User: The target is an ArsR/SmtB family metalloregulator, a transcription factor from Lactococcus: MDLKTQFSDLTGFLQALGNTNRQDIIMALLDNLSCEGLRVEEIAHKINLSRPATSHHLKVLKSVNMVDFKREGTKNHYYLTHNTENIKRLKDLLDNTLEIMEEKS

The starting design is an 81-residue minibinder: GEEDLEERVERFLAALRGKTPVLARVFGERFSNERIAEVYDNIEEAAEEGEGEDPDEGIAEVFKSVAEDDPEALAAYRAAR

Folding the sequences together gives this model.
């Protein structure tokens, strides 16, 4: 896959990851992988952000397949998706970019 | 209908204006009624999931977060402060 297509495929994903609140959410979920997910209020408390703003950021992360949720009773429990395809695509993009840059040295 | 959308958006912007007049103006001038309603609907959904929270508590923080993801809105917000 050429480099232009790799960047194009990842534009939305990179935009979603480029926000510090969303980075904090990802870290909170990474620190709690043994859990079956966290409720919005738990995430909000961990990252020191209001629940409505946390919910907004979770919707953005879900739109790029970084998180998902399951409803248990009346609450959504958010977790990092087990689908690592976008993460692997980013790794490939960086590896390809680095190879090209190093060939010039 | 479209009348319902316009009335809903005006109510949402009035609530936002009570918290942050600058953001309310940025959103009213630069965002479609559909987009504004979408943001507020997500706030209401979050409030329903929470323990019967008032959706207007936190409206400014959510709209600020939305503006931060939009370079033109963010620039307009900073210029107007």
């Amino acid at each position: 896959m050429d480099l232009k297509t790799q960047f194009s495929d990842l534009t939305g994903f990179l935009q979603a990851l480029g926000n510090t609140n969303r980075q904090d959410i990802i870290m909170a979920l990474l620190d709690n992988l043994s859990c079956e997910g966290l409720r919005v209020e738990e995430i909000a408390h961990k990252i020191n952000l209001s629940r409505p703003a946390t919910s907004h950021h979770l919707k953005v992360l879900k739109s790029v397949n970084m998180v998902d949720f399951k409803r248990e009773g009346t609450k959504n429990h958010y977790y990092l998706t087990h689908n690592t395809e976008n993460i692997k695509r980013l790794k490939d993009l960086l590896d390809n970019t680095l190879e090209i840059m190093e060939e010039k040295s | 209908g479209e009348e319902d959308l316009e009335e809903r958006v005006e109510r949402f912007l009035a609530a936002l204006r009570g918290k942050t007049p600058v953001l309310a103006r940025v959103f009213g001038e630069r965002f479609s009624n559909e987009r504004i309603a979408e943001v507020y609907d997500n706030i209401e959904e979050a409030a329903e999931e929470g323990e019967g929270e008032d959706p207007d508590e936190g409206i400014a923080e959510v709209f600020k977060s939305v503006a931060e993801d939009d370079p033109e809105a963010l620039a307009a917000y900073r210029a107007a402060r």

Where do they meet?

Expert: The structures and binding outcomes here are all computed, not measured. On binder helix 3, N42 rests against target K59, E45 forms a salt bridge with that lysine, and the A46 backbone hydrogen-bonds to target R51. In the following loop, E49 hydrogen-bonds with target K75 and N76, and E53 pairs with target R51. On binder helix 4, E61 hydrogen-bonds to target S50, V62 lies against target P52, and D69 pairs with target R22.

User: Should I expect E45K, G50P, E53K and E68D to leave binding intact, or change it?

Expert: Change it, much for the worse in the prediction. Binder E45 and E53 pair with target K59 and R51, so lysines would put like charges face to face. Proline also restricts the loop at binder G50, while E68 only grazes target N19. The variant cannot be placed reliably on the target, so repulsion is an inference.

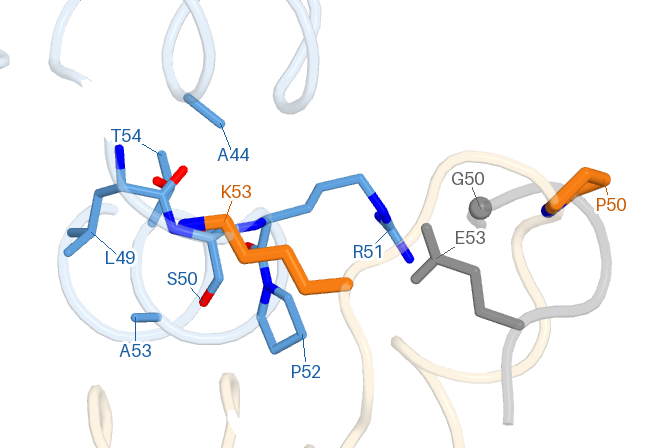
E53K and G50P are overlaid on the earlier pose near target R51 and P52, with old side chains gray, new ones orange and target residues blue. Each close-up shows one of several predicted models, with close polar atoms joined by dashes; the text goes by what most predictions agree on, which may be fewer bonds.

User: Is E45Q with D69F an upgrade over the running best?

Expert: No, it's a large predicted downgrade, with no dependable binding pose. Glutamine keeps roughly the shape of binder E45 but lacks the charge that suits target K59, and phenylalanine cannot replace the salt bridge from binder D69 to target R22. Either loss could be responsible.

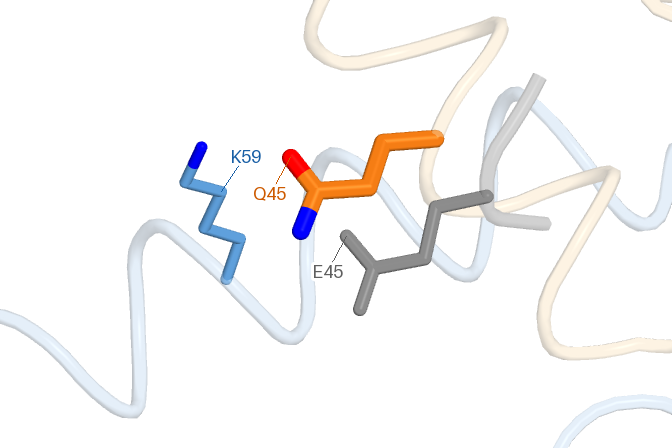
E45Q is shown beside target K59.

User: How would binding shift if the binder took on A46W, A47W, G50H and V62L?

Expert: It would likely weaken sharply, and the predicted arrangement is uncertain. Binder A46, A47 and G50 are small residues close to target R51, and V62 meets target P52. Every replacement is larger, so crowding is a plausible cause.

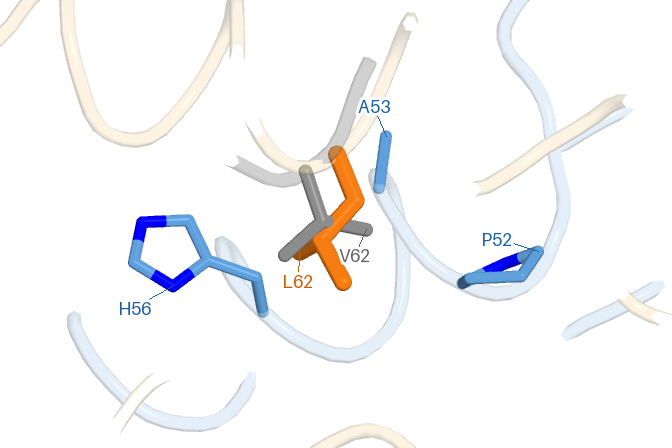
V62L is shown with target P52, A53 and H56.

User: Does combining A46S, G50S, E61Q and V62K weaken or strengthen binding?

Expert: It greatly weakens predicted binding and leaves no trustworthy pose. The serines are modest changes, and glutamine could in principle keep binder E61's hydrogen bond to target S50. V62K puts a charge where valine meets the nonpolar ring of target P52, making it a suspect, though its effect isn't isolated.

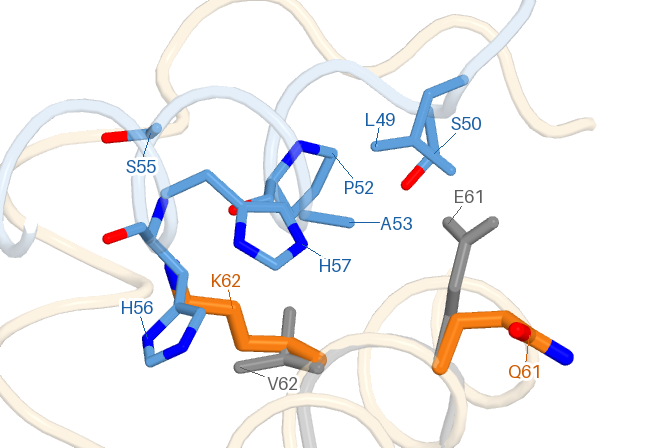
E61Q and V62K are overlaid on the earlier pose near target S50, P52 and H56.

User: Should I expect A46R and E51Q to leave binding intact?

Expert: No, expect it to get much worse. Binder E51 has no lasting target contact, but the A46 backbone bonds to target R51. An arginine there would bring bulk and positive charge beside another arginine, which may be why no convincing complex emerges.

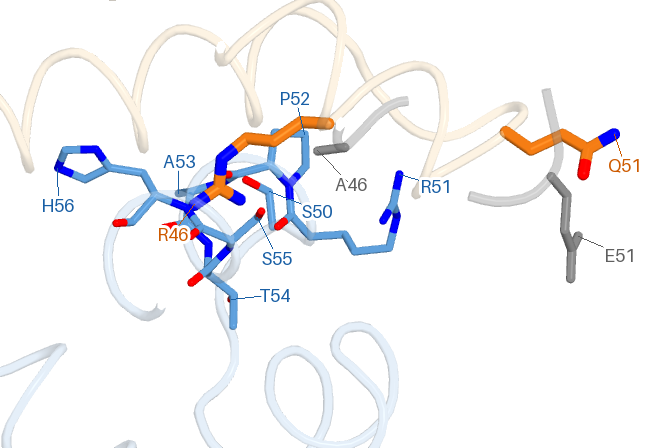
A46R and E51Q are overlaid on the earlier pose near target R51, P52 and S55.

User: Is E57Y with E61L an upgrade?

Expert: No, it's a steep computed downgrade. On binder helix 4, E57 only brushes target P52, while E61 hydrogen-bonds to target S50 and lies against target A53. A leucine side chain cannot make that bond, though without a reliable pose the tyrosine cannot be cleared either.

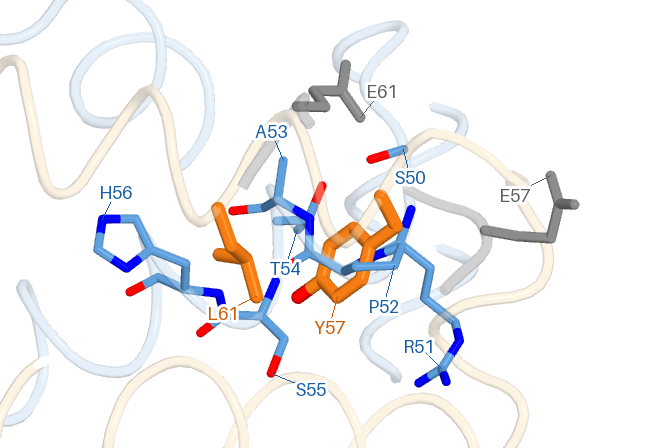
E61L and E57Y are overlaid on the earlier pose near target S50, P52 and A53.

User: How would binding shift with E45M, E53K, E61Q and V62I?

Expert: It is predicted to fall a long way, with the binder's placement unresolved. The helix 4 changes, by target S50 and P52, are fairly conservative. The other two remove the acidic partners of target K59 and R51, which seems the likelier cost.

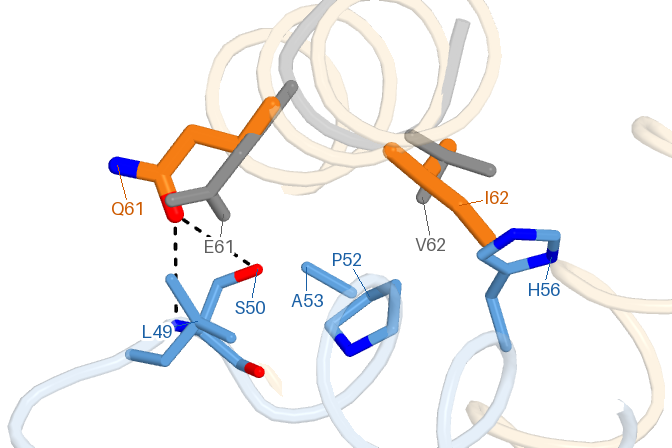
E61Q and V62I are shown with target S50, P52 and H56.

User: Do A47V and S65D weaken or strengthen binding?

Expert: They weaken it in the prediction. Binder A47 skims target R51, and binder S65 skims target A53, H56 and H57. Valine and aspartate are both relatively poor helix formers, but the new pose is uncertain and such faint contacts don't explain the result.

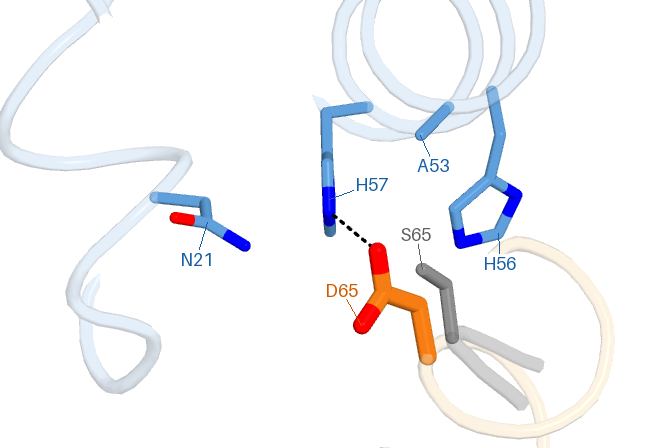
S65D is shown with target N21, A53, H56 and H57.

User: Should I expect S32D and N42L to leave binding intact, or change it?

Expert: Change it, for the worse as modelled. Binder loop position 32 has no steady contact either way. At binder position 42, asparagine rests on target K59, whereas leucine leans on target S55. Binder A46, E61 and S65 gain contacts with target P52, L49 and H56, respectively. However, binder E45 loses its salt bridge to target K59, and binder E49 its hydrogen bond to the target N76 backbone. Those losses may outweigh the gains.

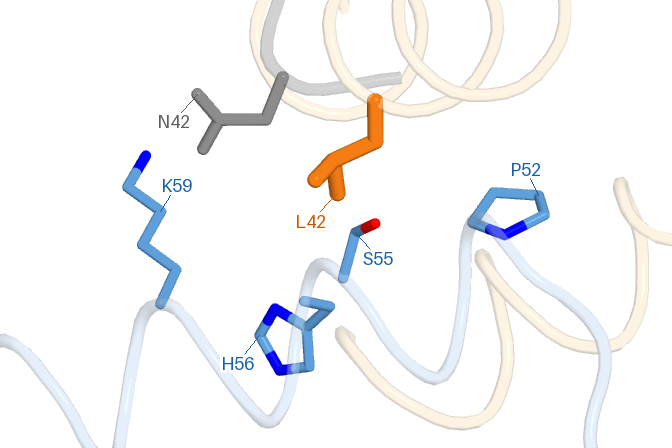
N42L is shown with target S55 and K59.

User: Are E45Y, E61L, V62L and S65K an upgrade over the running best?

Expert: No, they're a major predicted downgrade, without a credible pose. The binder gives up the side chains that bond to target K59 and S50, and puts larger ones near target P52 and H56. Lost polar bonds and crowding could both contribute.

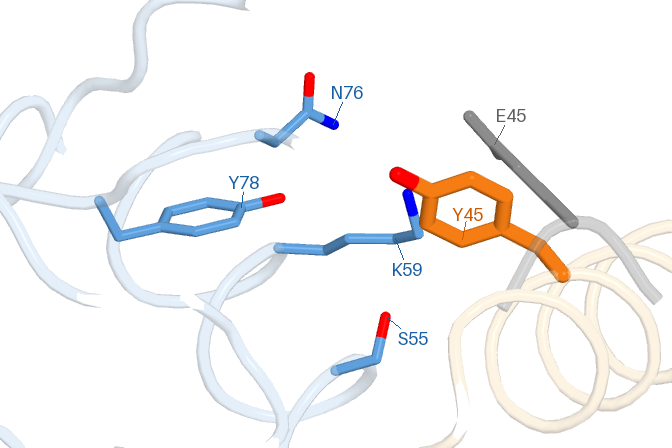
E45Y is overlaid on the earlier pose near target S55, K59 and Y78.

User: How would binding shift if the binder took on E53F and V62E?

Expert: It would likely weaken greatly, and the predicted placement is unreliable. Phenylalanine removes binder E53's salt bridge to target R51, although aromatic rings can lie against arginine. Glutamate replaces binder V62's nonpolar contact with target P52, where burying a charge could be costly. The two effects can't be separated.

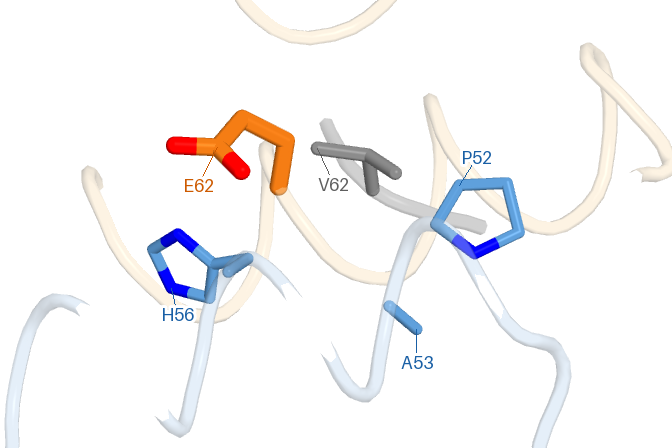
V62E is overlaid on the earlier pose near target P52, A53 and H56.

User: Do A46S, G58A, S65A and A67V weaken or strengthen binding?

Expert: Neither; predicted binding is about steady, and the start remains the running best. Binder S46 keeps the backbone bond to target R51 and, along with A58, gains contact with target P52. Binder A65 still only grazes the target, and V67 makes no lasting contact.

Binder N42 and E45 lose hold of target K59, and binder E49 loses its bond to the target N76 backbone. The same two polar bonds disappear with S32D and N42L, so losing them need not be decisive. Here the added packing may compensate.

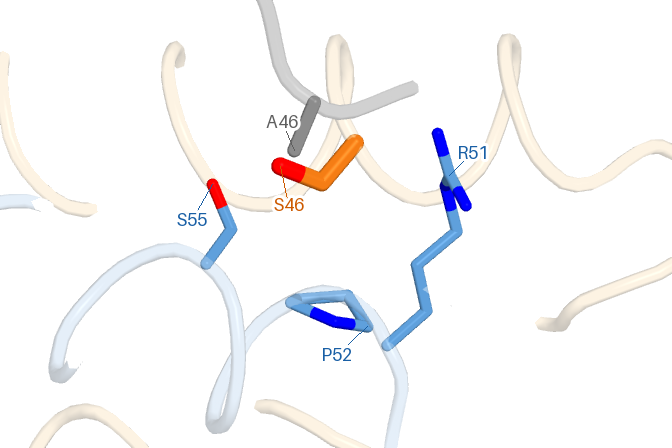
A46S is shown with target R51, P52 and S55.

User: Should I expect E49Y and D69W to leave binding intact?

Expert: No, it is predicted to be far worse, with no settled pose. Binder E49 ties the loop to target K75 and N76, and binder D69 pairs with target R22. Bulky, uncharged rings may disrupt both attachments at once.

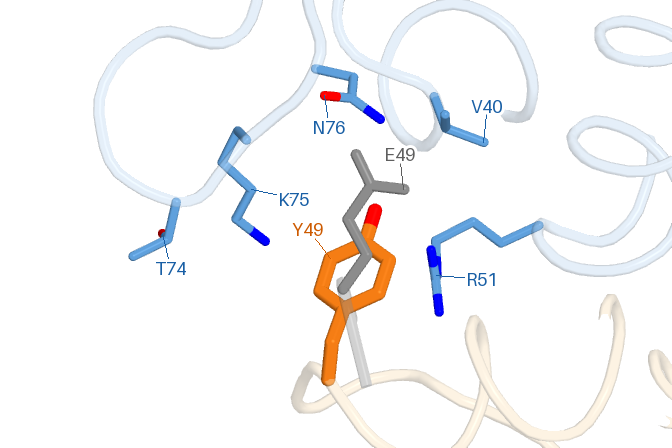
E49Y is overlaid on the earlier pose near target R51, K75 and N76.

User: Are T20D, G28A, E51D and K64R an upgrade?

Expert: Yes, a large predicted upgrade, and all four carry forward in the new running best. Binder E51 has no steady partner, but the shorter D51 forms a salt bridge with target K75, perhaps because it holds its charge closer to the loop. The other three positions make no lasting target contact before or after. They could still help the fold, for instance if alanine steadies helix 2, so the credit belongs to the set.

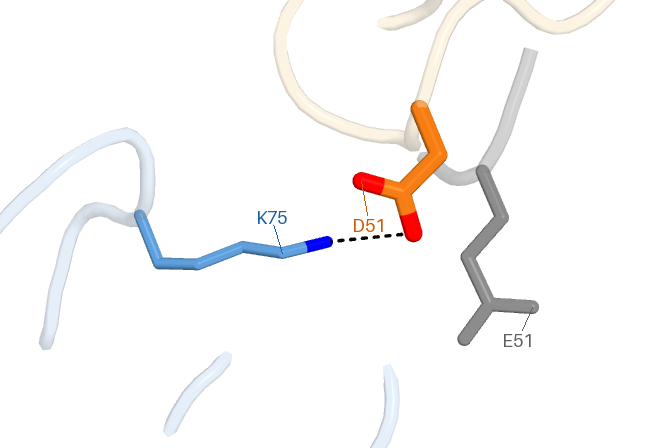
E51D is shown beside target K75.

User: How would binding shift if that design took on E45R, A47Y, G58K and V66P?

Expert: It is expected to weaken severely, and no clear pose emerges. E45R reverses the charge facing target K59, A47Y adds bulk near target R51, and G58K adds a long, charged side chain by target P52. Proline may also break binder helix 4 where V66 brushes target H56.

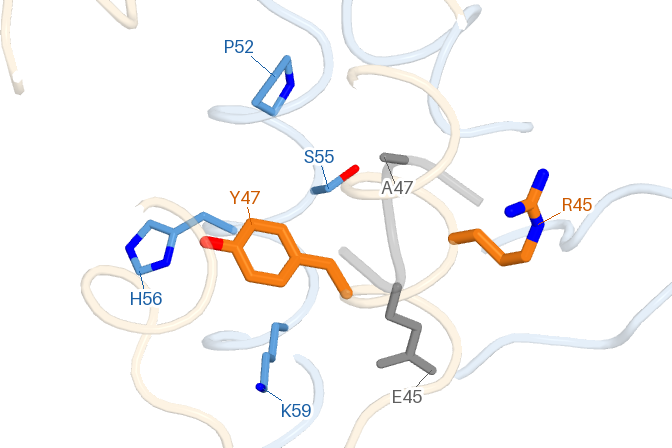
E45R and A47Y are shown with target P52, S55 and K59.

User: Do E45Y, E49L, G58V and D69Q weaken or strengthen binding?

Expert: They weaken computed binding greatly. In the running best, binder E45, E49 and D69 form salt bridges with target K59, R51 and R22, respectively. This variant removes those charges and adds a branched side chain near target P52. Its pose is doubtful, but lost charge pairing is a reasonable explanation.

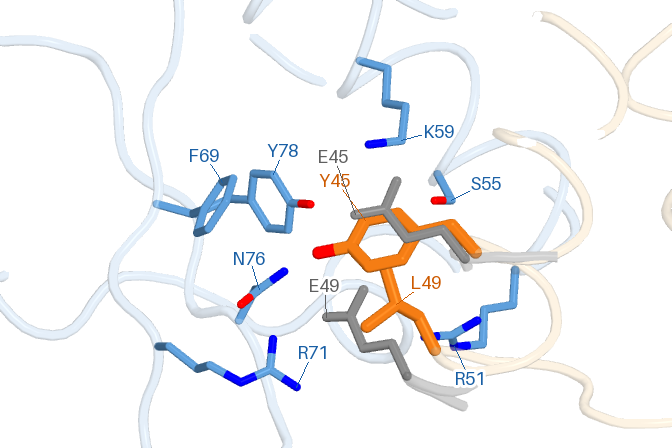
E49L and E45Y are overlaid on the earlier pose near target R51, K59 and N76.

User: Should I expect G58Y and E61Y to leave binding intact, or change it?

Expert: Expect a large change for the worse, with no secure placement. Binder G58 lies just at the edge of target P52, and E61 bonds to target S50. Alanine fits at binder position 58 in an earlier variant, but two tyrosines on this helix face may be too bulky.

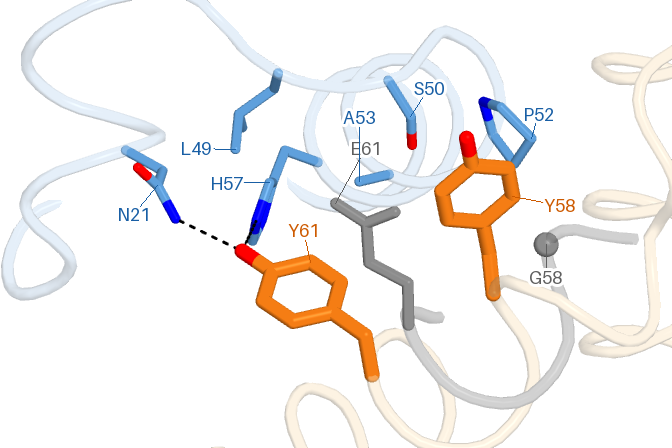
E61Y and G58Y are shown with target S50, P52 and A53.

User: Is F12T with E53W an upgrade over the running best?

Expert: Yes, it's a predicted upgrade, and both changes are kept. Binder position 53 trades its salt bridge to target R51 for a broad ring lying against both R51 and P52. Binder E49 gains a backbone hydrogen bond to target R51, and now touches and hydrogen-bonds to target Y78. Meanwhile, binder A46 loses its bond to target R51, and binder D51 its salt bridge to target K75.

The new packing plausibly helps, but F12T, in helix 1 and without steady target contact, may also matter. The variant with aromatic E53F fares far worse, perhaps because of its smaller ring or its companion V62E.

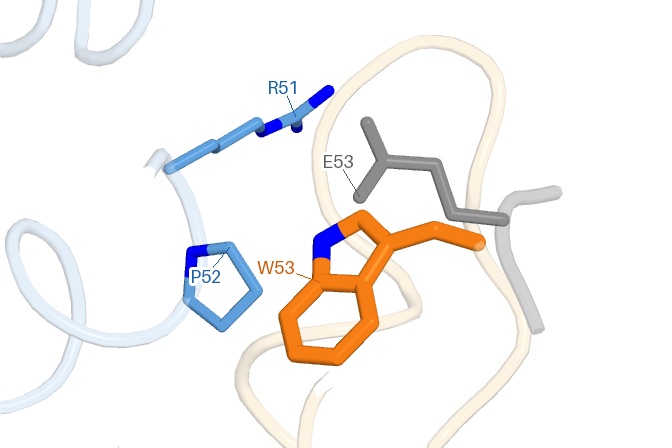
E53W is shown with target R51 and P52.

User: Which design is best overall?

Expert: The one carrying F12T, T20D, G28A, E51D, E53W and K64R. It has a confidently modelled interface and is predicted to bind far better than the start: GEEDLEERVERTLAALRGKDPVLARVFAERFSNERIAEVYDNIEEAAEEGDGWDPDEGIAEVFRSVAEDDPEALAAYRAAR

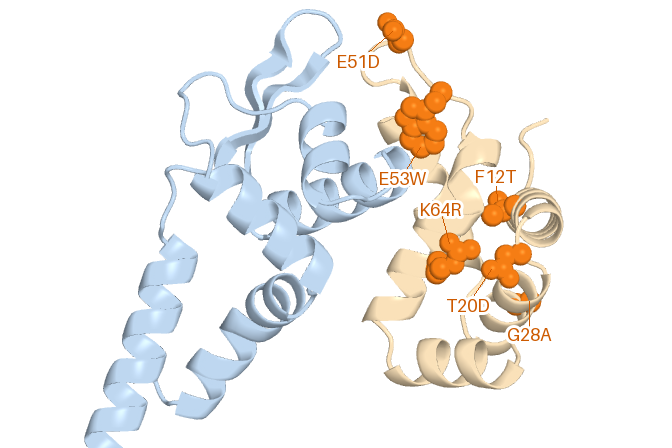
The whole complex shows the target in pale blue and the binder in pale orange, with side chains that differ from the start as orange spheres.

User: What does this target want from a binder?

Expert: The predictions favor acidic side chains around a compact nonpolar contact. Binder E45 and D69 pair with target K59 and R22, with D69 also bonding to target N19. Binder E49 engages target R51, N76 and Y78, and binder E61 bonds to target S50. In the middle, binder W53 and V62 cover target P52, while V62 and S65 meet target H56. Binder N42 rests on target K59, and G50 bonds through its backbone to target T74. Aspartate at binder position 51 belongs to a favored set, though its salt bridge doesn't persist.

Since the changes come in groups, advice on single positions is inferred. The predictions favor keeping binder positions 46, 47, 50, 58 and 65 small. They disfavor removing the acids at 45, 49, 61 and 69, placing positive charge opposite target R51 or K59, putting either charge at binder position 62, and introducing proline into the binding loop or helix 4.